# Side-chain swaps in a minibinder for a PIN domain protein

The target is a PIN domain-containing protein from unclassified Candidatus Altiarchaeales.

Target sequence: MYCLDASVVVNAFMADEEGYEYSRKLLEKIRSKNIQIVVPQIILPEISAAIARKKDDENLAISLVKAFVKIPDIKLIHIDENLAMFAAEIAAKYRTRGADSLYIAVALTHKVTLITLDKEQKDRGNKILKVITPKEELSTDKLYKELVVKE

Starting binder: QEEEIKELIEENKELLEAIEELIENDGDDDDELDEMFDYLADFFAFITDTGDIEALQHFKKYLKKYYKKLKKKKKKNQ

Backbone model:
Amino acid sequence: MYCLDASVVVNAFMADEEGYEYSRKLLEKIRSKNIQIVVPQIILPEISAAIARKKDDENLAISLVKAFVKIPDIKLIHIDENLAMFAAEIAAKYRTRGADSLYIAVALTHKVTLITLDKEQKDRGNKILKVITPKEELSTDKLYKELVVKE
Amino acid sequence: QEEEIKELIEENKELLEAIEELIENDGDDDDELDEMFDYLADFFAFITDTGDIEALQHFKKYLKKYYKKLKKKKKKNQ
């Protein structure tokens, strides 16, 4: 089970960005193997805004978001007062950004690894929990590690 | 609703095929266009597997826009 930052989902659909193949492969693994993911609901507007801004197209953004919520075993976590306050305490203690702190709070609450491409979230989050990139998560597979070496 | 999904899948497939033909008719091995097509094919597979009508409808609108952009680009290069 994973918690995914919006950066991972967005990068998987950005063919002109470095590392998109690893983000795409991780999403394919999650979908094909019915791996459970837990994410705060704020991920939806974050994905939509990022795609719409980068591709200058609302239809691609909406298409992605509509498909994303249909991933089997996706758990969209409601941001209630308890979760919001927990994220606020994390942000205050570790100087994480507001949205980043919500992902960290969800990952801590569900005792899962946070997967991100955001360097600041990764660096600060690793003081609290395991925070890794898609490439790092996939590198534990012996077959996939061989493919990475050839690149 | 199942029938509507099947129709949207077929329409998107036809649009992707038309885009592929437009890229291949350029006569050049354009790696960026080939990568973009592979990307769109993967995106199509992802949204098709979820079976969401709205995702398929929005993807169709995007593919129509992208096809028109490619067609205009080909005209300028001729």
């Amino acid at each position: 089970m994973y918690c995914l930052d919006a950066s991972v989902v967005v990068n998987a659909f950005m063919a002109d960005e470095e590392g998109y193949e690893y983000s795409r492969k991780l999403l394919e693994k999650i979908r094909s193997k019915n791996i459970q993911i837990v994410v705060p609901q704020i991920i939806l507007p974050e994905i939509s805004a990022a795609i719409a801004r980068k591709k200058d197209d609302e239809n691609l953004a909406i298409s992605l978001v509509k498909a994303f919520v249909k991933i089997p075993d996706i758990k969209l976590i409601h941001i209630d007062e308890n979760l919001a306050m927990f994220a606020a305490e994390i942000a205050a203690k570790y100087r994480t950004r507001g949205a980043d702190s919500l992902y960290i709070a969800v990952a801590l609450t569900h005792k899962v690894t946070l997967i991100t491409l955001d360097k600041e979230q990764k660096d600060r989050g690793n003081k609290i929990l395991k925070v890794i990139t898609p490439k790092e998560e996939l590198s534990t597979d012996k077959l996939y590690k061989e493919l990475v070496v050839k690149e | 609703q199942e029938e509507e999904i099947k129709e949207l899948i077929e329409e998107n497939k036809e649009l992707l095929e038309a885009i592929e033909e437009l890229i291949e008719n350029d006569g050049d091995d354009d790696d960026e266009l080939d990568e973009m097509f592979d990307y769109l094919a993967d995106f199509f597979a992802f949204i098709t597997d979820t079976g969401d009508i709205e995702a398929l409808q929005h993807f169709k609108k995007y593919l129509k826009k992208y096809y028109k952009k490619l067609k205009k680009k080909k005209k300028k290069n001729q």

However plausible they look, the structures and binding effects here are all computed, and none is measured.

## Aspartate in place of Glu35 and Tyr39

The first mutant changes the binder's second helix, where Glu35 has no steady partner and Tyr39 lies against the target's Phe13, Met14 and Ala15. The double-aspartate form is predicted to grip the target far more tightly, and it becomes the current lead.

Asp35 reaches the target's Ala15 and Asp16, while Asp39 hydrogen-bonds to the Ala15 backbone and forms a salt bridge with Lys55. A short acid seems well suited to this polar spot, though the swaps share the credit.

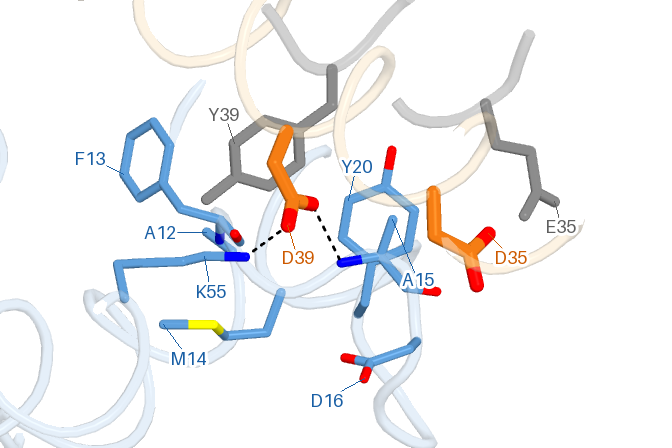
Aspartate in place of Glu35 and Tyr39 near the target's Ala15, Asp16 and Lys55, with old side chains gray, new ones orange and target residues blue. Each close-up shows one of several predicted models, with close polar atoms joined by dashes; the discussion ignores those that don't recur across predictions.

## Methionine in place of Ala55 and His58

On the binder's third helix, Ala55 rests against the target's Ser63, Lys66 and Ala67, and His58 hydrogen-bonds to Asn59. For this binder, the two methionines are expected to hinder binding severely.

No reliable bound arrangement emerges. Crowding at position 55 is one possible cause.

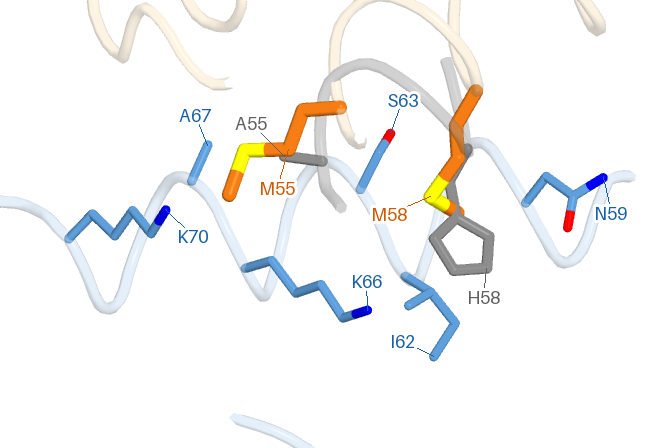
Methionine in place of Ala55 and His58, beside the target's Asn59, Ser63 and Ala67.

## Leucine in place of Ile47 and Asp49

The binder's Ile47 touches the target's Ser63 and Ala67, and Asp49 pairs with Arg31. With leucine at both positions, predicted binding heads steeply downward.

The complex is too uncertain to inspect. Altered branching at 47 or the loss of a polar partner for Arg31 could be responsible.

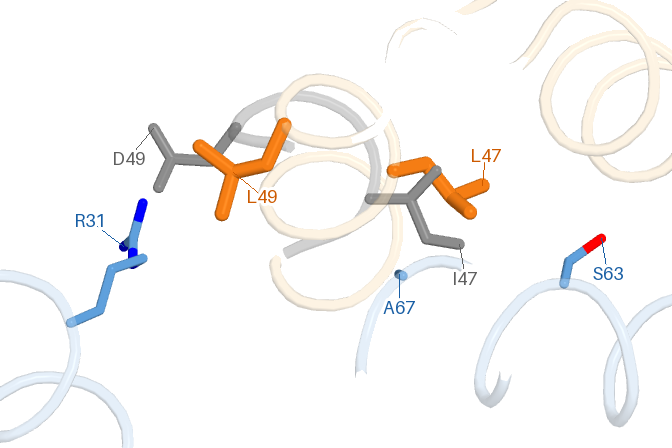
Leucine in place of Ile47 and Asp49, near the target's Arg31, Ser63 and Ala67.

## Alanine in place of Asp39, aspartate in place of Ala55

The binder's Asp39 holds the target's Ala15 backbone and Lys55, while Ala55 sits close to Ala67. This form is predicted to grip much less tightly.

Its placement is unresolved, but alanine cannot make the acid's polar bonds, and a charge at 55 may be costly to bury.

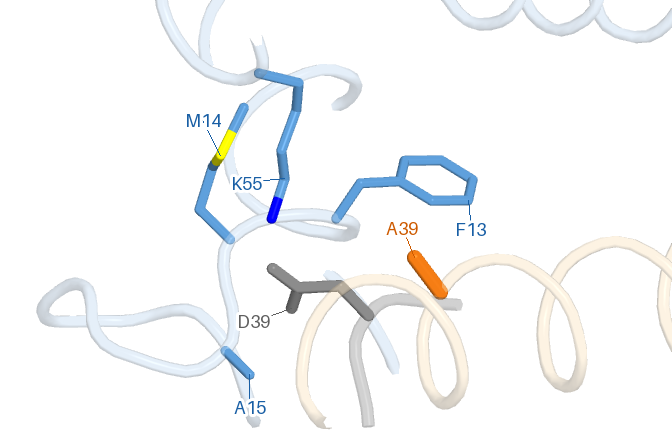
Alanine in place of Asp39, near the target's Ala15 and Lys55.

## Phenylalanine in place of His58

Besides bonding to the target's Asn59, the binder's His58 touches Ile62, Ser63 and Lys66. The swap is roughly binding-neutral in the prediction, and the current lead keeps histidine.

Phenylalanine meets the same neighbors without the hydrogen bond, suggesting that covering this surface with a ring is enough.

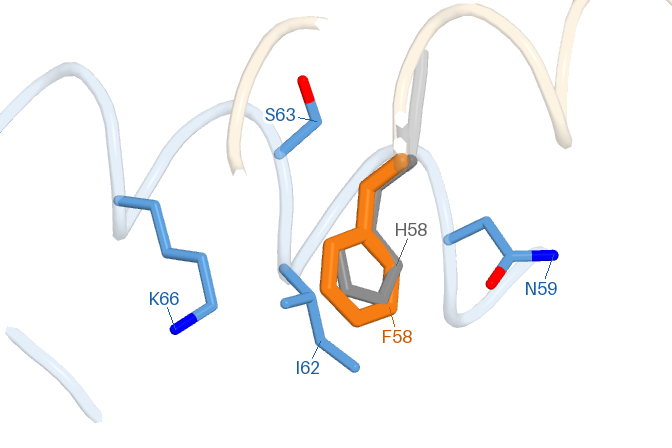
Phenylalanine in place of His58, among the target's Asn59, Ile62, Ser63 and Lys66.

## Alanine in place of Asp38, leucine in place of Tyr62

The binder's Asp38 only grazes the target's Ala15 and Tyr20, whereas Tyr62 leans on Asp57 and Leu60. Computed binding falls sharply.

There is no trustworthy complex to examine. With Asp38 so lightly engaged, losing the tyrosine ring is the likelier cause.

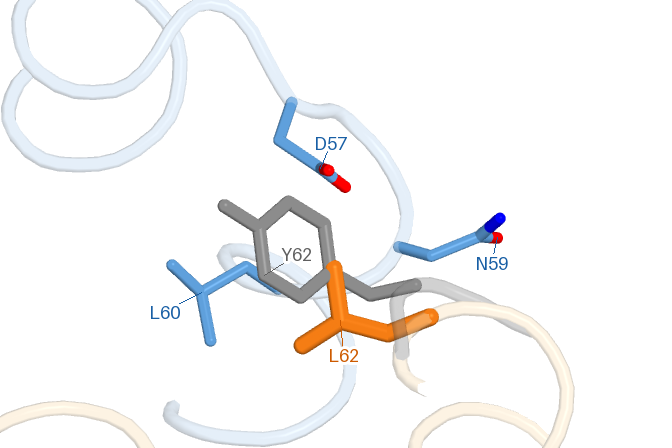
Leucine in place of Tyr62, near the target's Asp57, Asn59 and Leu60.

## Phenylalanine in place of Asp42

The binder's Asp42 touches the target's Phe13, hydrogen-bonds to Tyr20 and forms a salt bridge with Arg24. The phenylalanine form is predicted to grip more tightly and becomes the current lead.

The ring settles against the target's Ala12, Phe13, Arg24 and Glu28, and Arg24 now pairs with the binder's Asp39. The design apparently gains nonpolar contact while still giving the arginine an acidic partner.

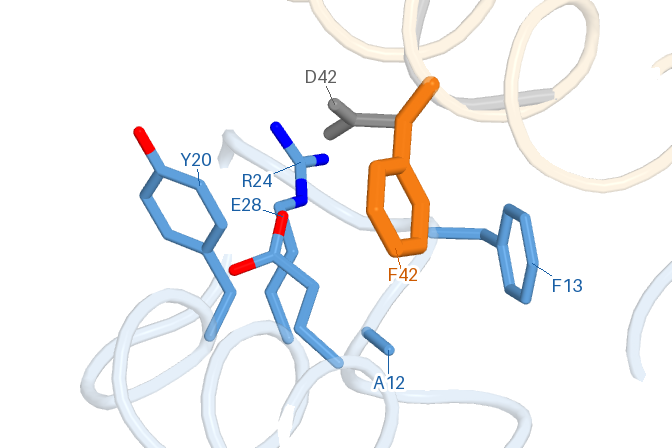
Phenylalanine in place of Asp42, among the target's Ala12, Phe13, Arg24 and Glu28.

## Phenylalanine in place of Asp39, arginine in place of Tyr62

The binder's Asp39 now bridges the target's Arg24 and Lys55, and Tyr62 lies against Asp57 and Leu60. Together these swaps are expected to hinder binding badly.

Arg62 gains a salt bridge to the target's Asp57, and Phe39 reaches Ile51 and Leu60. That probably cannot repay the lost polar bonds at 39, especially with the binder's Asp35 now facing the like-charged Asp16.

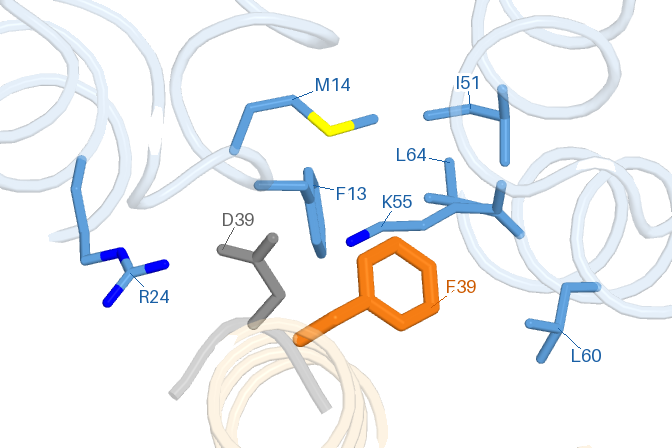
Phenylalanine in place of Asp39, near the target's Phe13, Arg24, Ile51 and Lys55.

## Arginine in place of Asp39, leucine in place of Phe43

One helical turn from Asp39 and its salt bridges, the binder's Phe43 nestles among the target's Phe13, Ile51, Leu60 and Leu64. The predicted direction for binding is steeply downward.

Arg39 brings positive charge close to the target's Lys55, and Leu43 misses Ile51 and Leu60. Repulsion and a poorly filled pocket may both contribute.

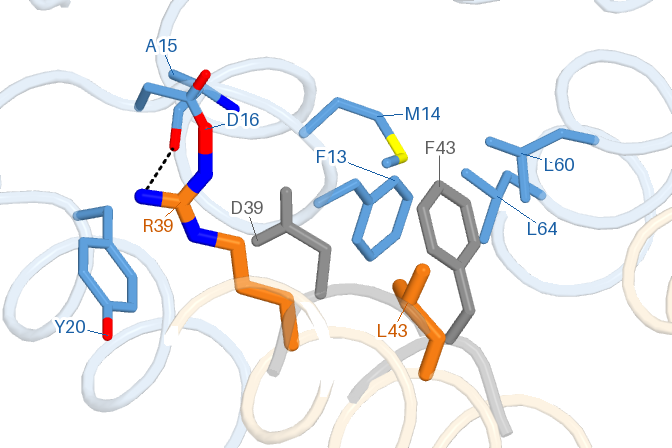
Arginine in place of Asp39 and leucine in place of Phe43, near the target's Phe13, Ala15 and Leu64.

## Asparagine in place of Asp39, isoleucine in place of Phe43

This mutant removes the charge facing the target's Arg24 and Lys55, along with the ring reaching Ile51. Its modelled grip is far weaker.

Asn39 hydrogen-bonds to the target's Arg24 and Phe13 backbone but cannot form salt bridges, and Ile43 falls short of Ile51. Similar shape and similar greasiness seem insufficient for this pair.

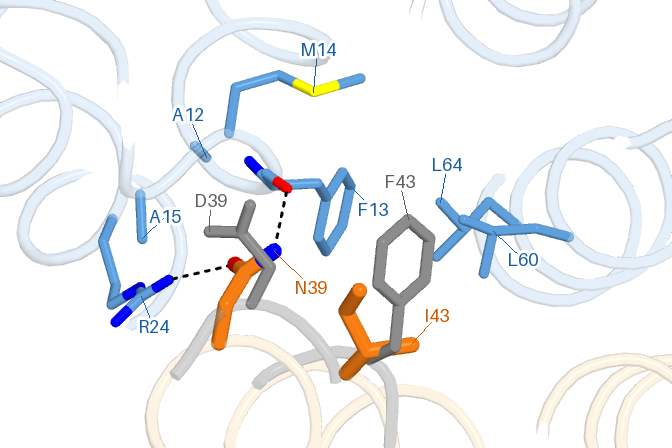
Asparagine in place of Asp39 and isoleucine in place of Phe43, near the target's Phe13, Arg24 and Leu60.

## Methionine in place of Tyr62

Here the binder's Tyr62, next to the target's Asp57 and Leu60, changes alone. Methionine is predicted to hinder binding.

It keeps both neighbors and adds Asn59, but the binder's Lys65 loses its salt bridge to Asp57. The rigid ring may organize this edge better than a flexible chain does.

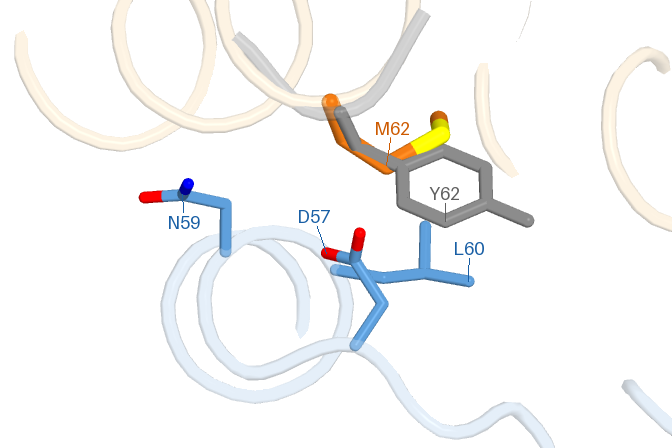
Methionine in place of Tyr62, beside the target's Asp57, Asn59 and Leu60.

## Proline in place of Asp39, valine in place of Thr50

The binder's Asp39 links the target's Ala15, Arg24 and Lys55, and Thr50 touches Ala67 and Lys70. Computed binding drops a long way.

Val50 keeps threonine's neighbors, while Pro39 retains only a touch on the target's Ala15. Proline is the stronger suspect, since it removes the polar bonds and tends to distort helices.

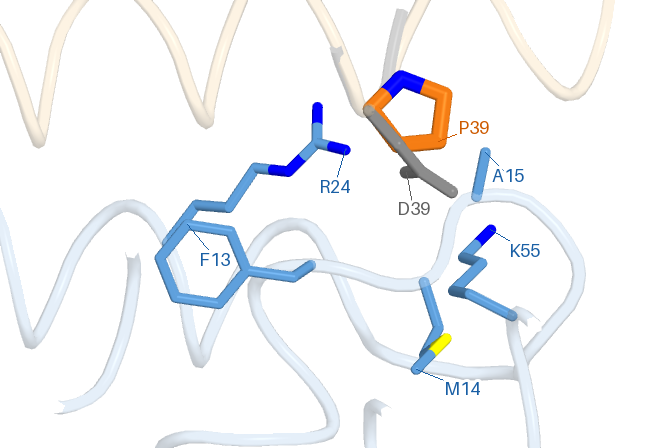
Proline in place of Asp39, near the target's Ala15, Arg24 and Lys55.

## Valine in place of Phe43, leucine in place of Ala55

The binder's Phe43 fills the hollow beside the target's Ile51, and Ala55 fits against Ser63, Lys66 and Ala67. This form is predicted to hold on much less tightly.

Val43 loses the target's Ile51, Leu55 trades Ser63 for Lys70, and the binder's Glu54 parts from Lys66. One side chain looks too small and the other too large.

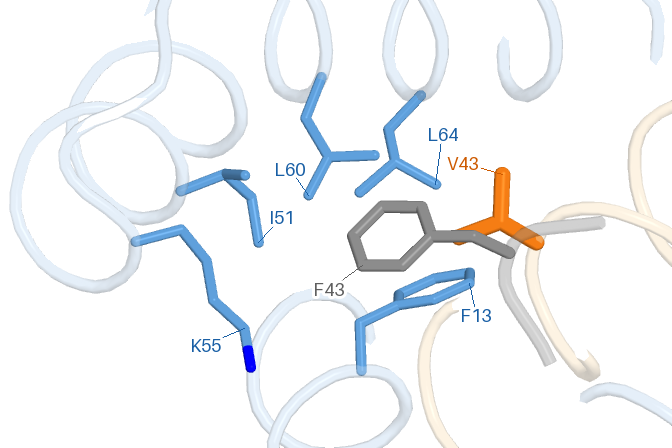
Valine in place of Phe43, among the target's Phe13, Ile51, Leu60 and Leu64.

## Isoleucine in place of Ala55

This time the binder's Ala55, facing the target's Ser63, Lys66 and Ala67, is the only change. The swap is expected to hinder binding.

Ile55 keeps those neighbors and adds Lys70, so the contacts don't explain the decline. A cramped site would fit the poor showing of every mutant with a larger residue here.

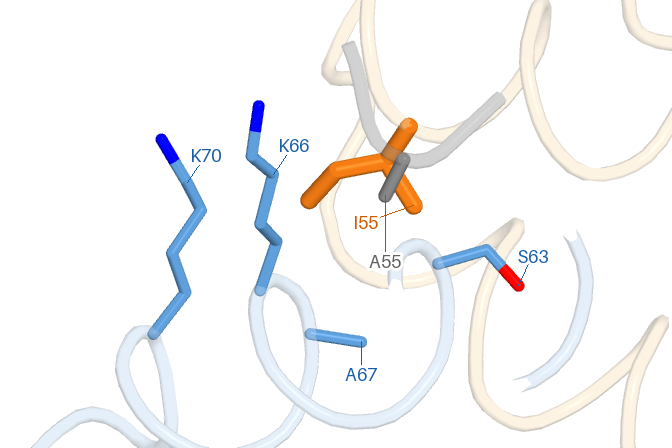
Isoleucine in place of Ala55, against the target's Ser63, Lys66, Ala67 and Lys70.

## Aspartate in place of Phe42, leucine in place of Phe46

Both binder rings touch the target's Phe13, and Phe46 also meets Leu64, Ala67, Phe68 and Ile71. Predicted binding moves sharply downward.

Asp42 reclaims the target's Arg24 at the expense of the binder's Asp39, while Leu46 loses Leu64 and Phe68. Stripping two rings from the nonpolar center probably leaves it underfilled.

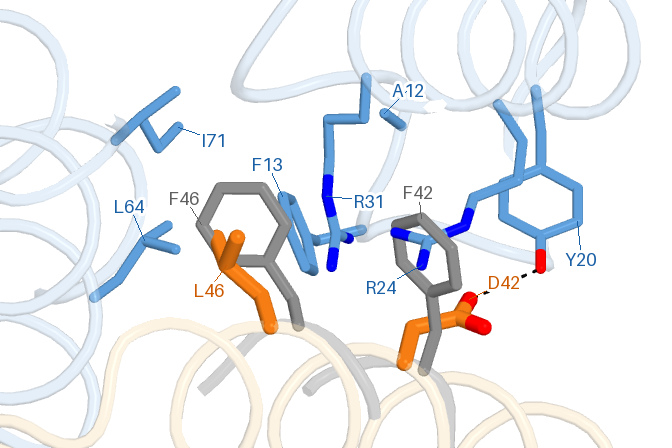
Aspartate in place of Phe42 and leucine in place of Phe46, near the target's Phe13, Arg24, Leu64 and Ile71.

## Glutamate in place of Asp39 and Asp49

These binder acids pair with the target's Arg24 and Lys55, and with Arg31, respectively. The double-glutamate form has a weaker predicted grip.

Glu49 preserves its salt bridge. Glu39 keeps the target's Lys55 and Ala15 backbone but loses Arg24, and the binder's Asp35 comes away from the target. Length seems to matter at 39 as well as charge.

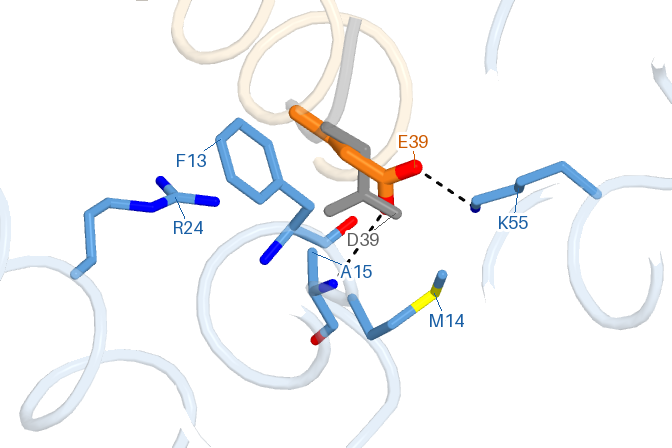
Glutamate in place of Asp39, near the target's Ala15, Arg24 and Lys55.

## Lysine in place of Asp38, serine in place of Thr50

In the current lead, Asp38 touches the target's Ala15 and bonds to Tyr20 and Arg24, while Thr50 meets Ala67 and Lys70. These swaps are predicted to help binding, and both are carried forward.

Lys38 keeps only the Ala15 contact, and Ser50 has the same neighbors as threonine. The contacts offer no explanation for the gain, and neither swap can be credited alone.

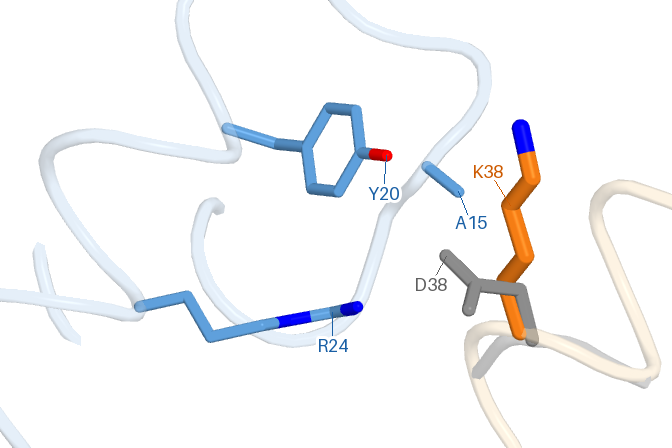
Lysine in place of Asp38, near the target's Ala15, Tyr20 and Arg24.

## Aspartate in place of Phe42, tyrosine in place of Phe59

The binder's Phe42 covers the target's Ala12, Phe13, Arg24 and Glu28, and Phe59 touches Leu60. Computed binding goes down.

Tyr59 still meets the target's Leu60, while Asp42 bonds to Tyr20 and Arg24 but gives up Ala12 and Glu28. Given the earlier lone swap at 42, the missing ring is the likely cause.

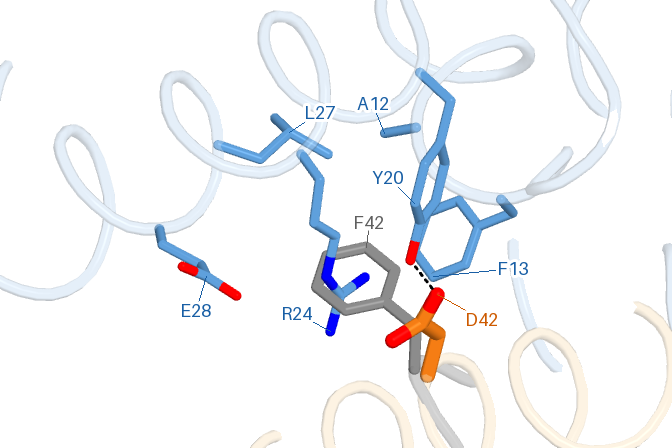
Aspartate in place of Phe42, near the target's Phe13, Tyr20 and Arg24.

## Glutamine in place of Asp49

The binder's Asp49 now rests against the target's Arg31 without a salt bridge. The glutamine form is predicted to grip about as tightly, so the current lead stands.

Gln49 keeps that contact, suggesting that a neutral polar side chain serves equally well.

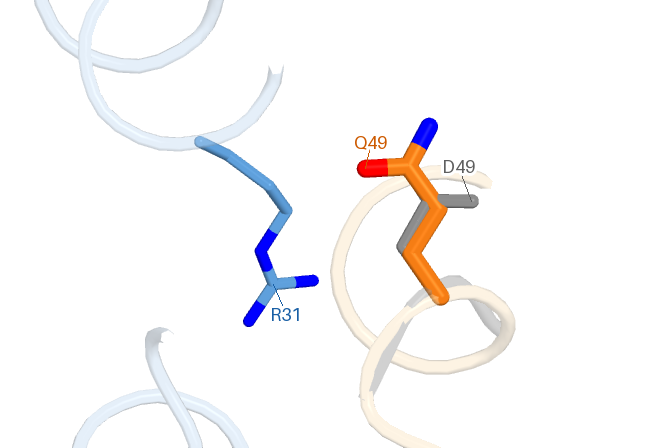
Glutamine in place of Asp49, beside the target's Arg31.

## What this target wants from a binder

The best design carries Asp35, Lys38, Asp39, Phe42 and Ser50. It is predicted to bind far better than the starting binder, with a confidently modelled interface.

Final binder: QEEEIKELIEENKELLEAIEELIENDGDDDDELDDMFKDLAFFFAFITDSGDIEALQHFKKYLKKYYKKLKKKKKKNQ

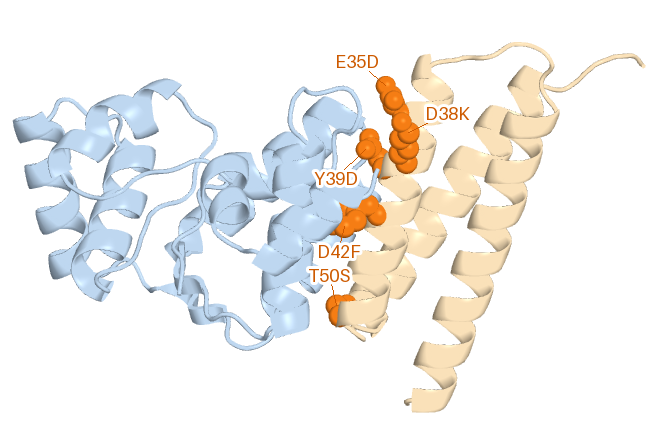
The final complex, with the target pale blue, the binder pale orange and side chains that differ from the start as orange spheres.

The predictions favor an aromatic center, with the binder's Phe42, Phe43 and Phe46 surrounding the target's Phe13 and reaching into the nonpolar patch around Leu64. Beside it, they favor aspartate at binder position 39, serving the target's Ala15 backbone, Arg24 and Lys55 at once. Every mutant that replaces Asp39 or shrinks one of those rings fares worse, though each also carries a second swap.

On the binder's third helix, the predictions prefer little alanine at 55 and tyrosine at 62, while 58 accepts histidine or phenylalanine and, back on the second helix, 49 accepts aspartate or glutamine. Asp35 and the Lys38 and Ser50 pair are worth keeping, although their individual roles are unresolved. The changes to avoid are added bulk at 55, smaller side chains in the aromatic center, and a lost or reversed charge at 39.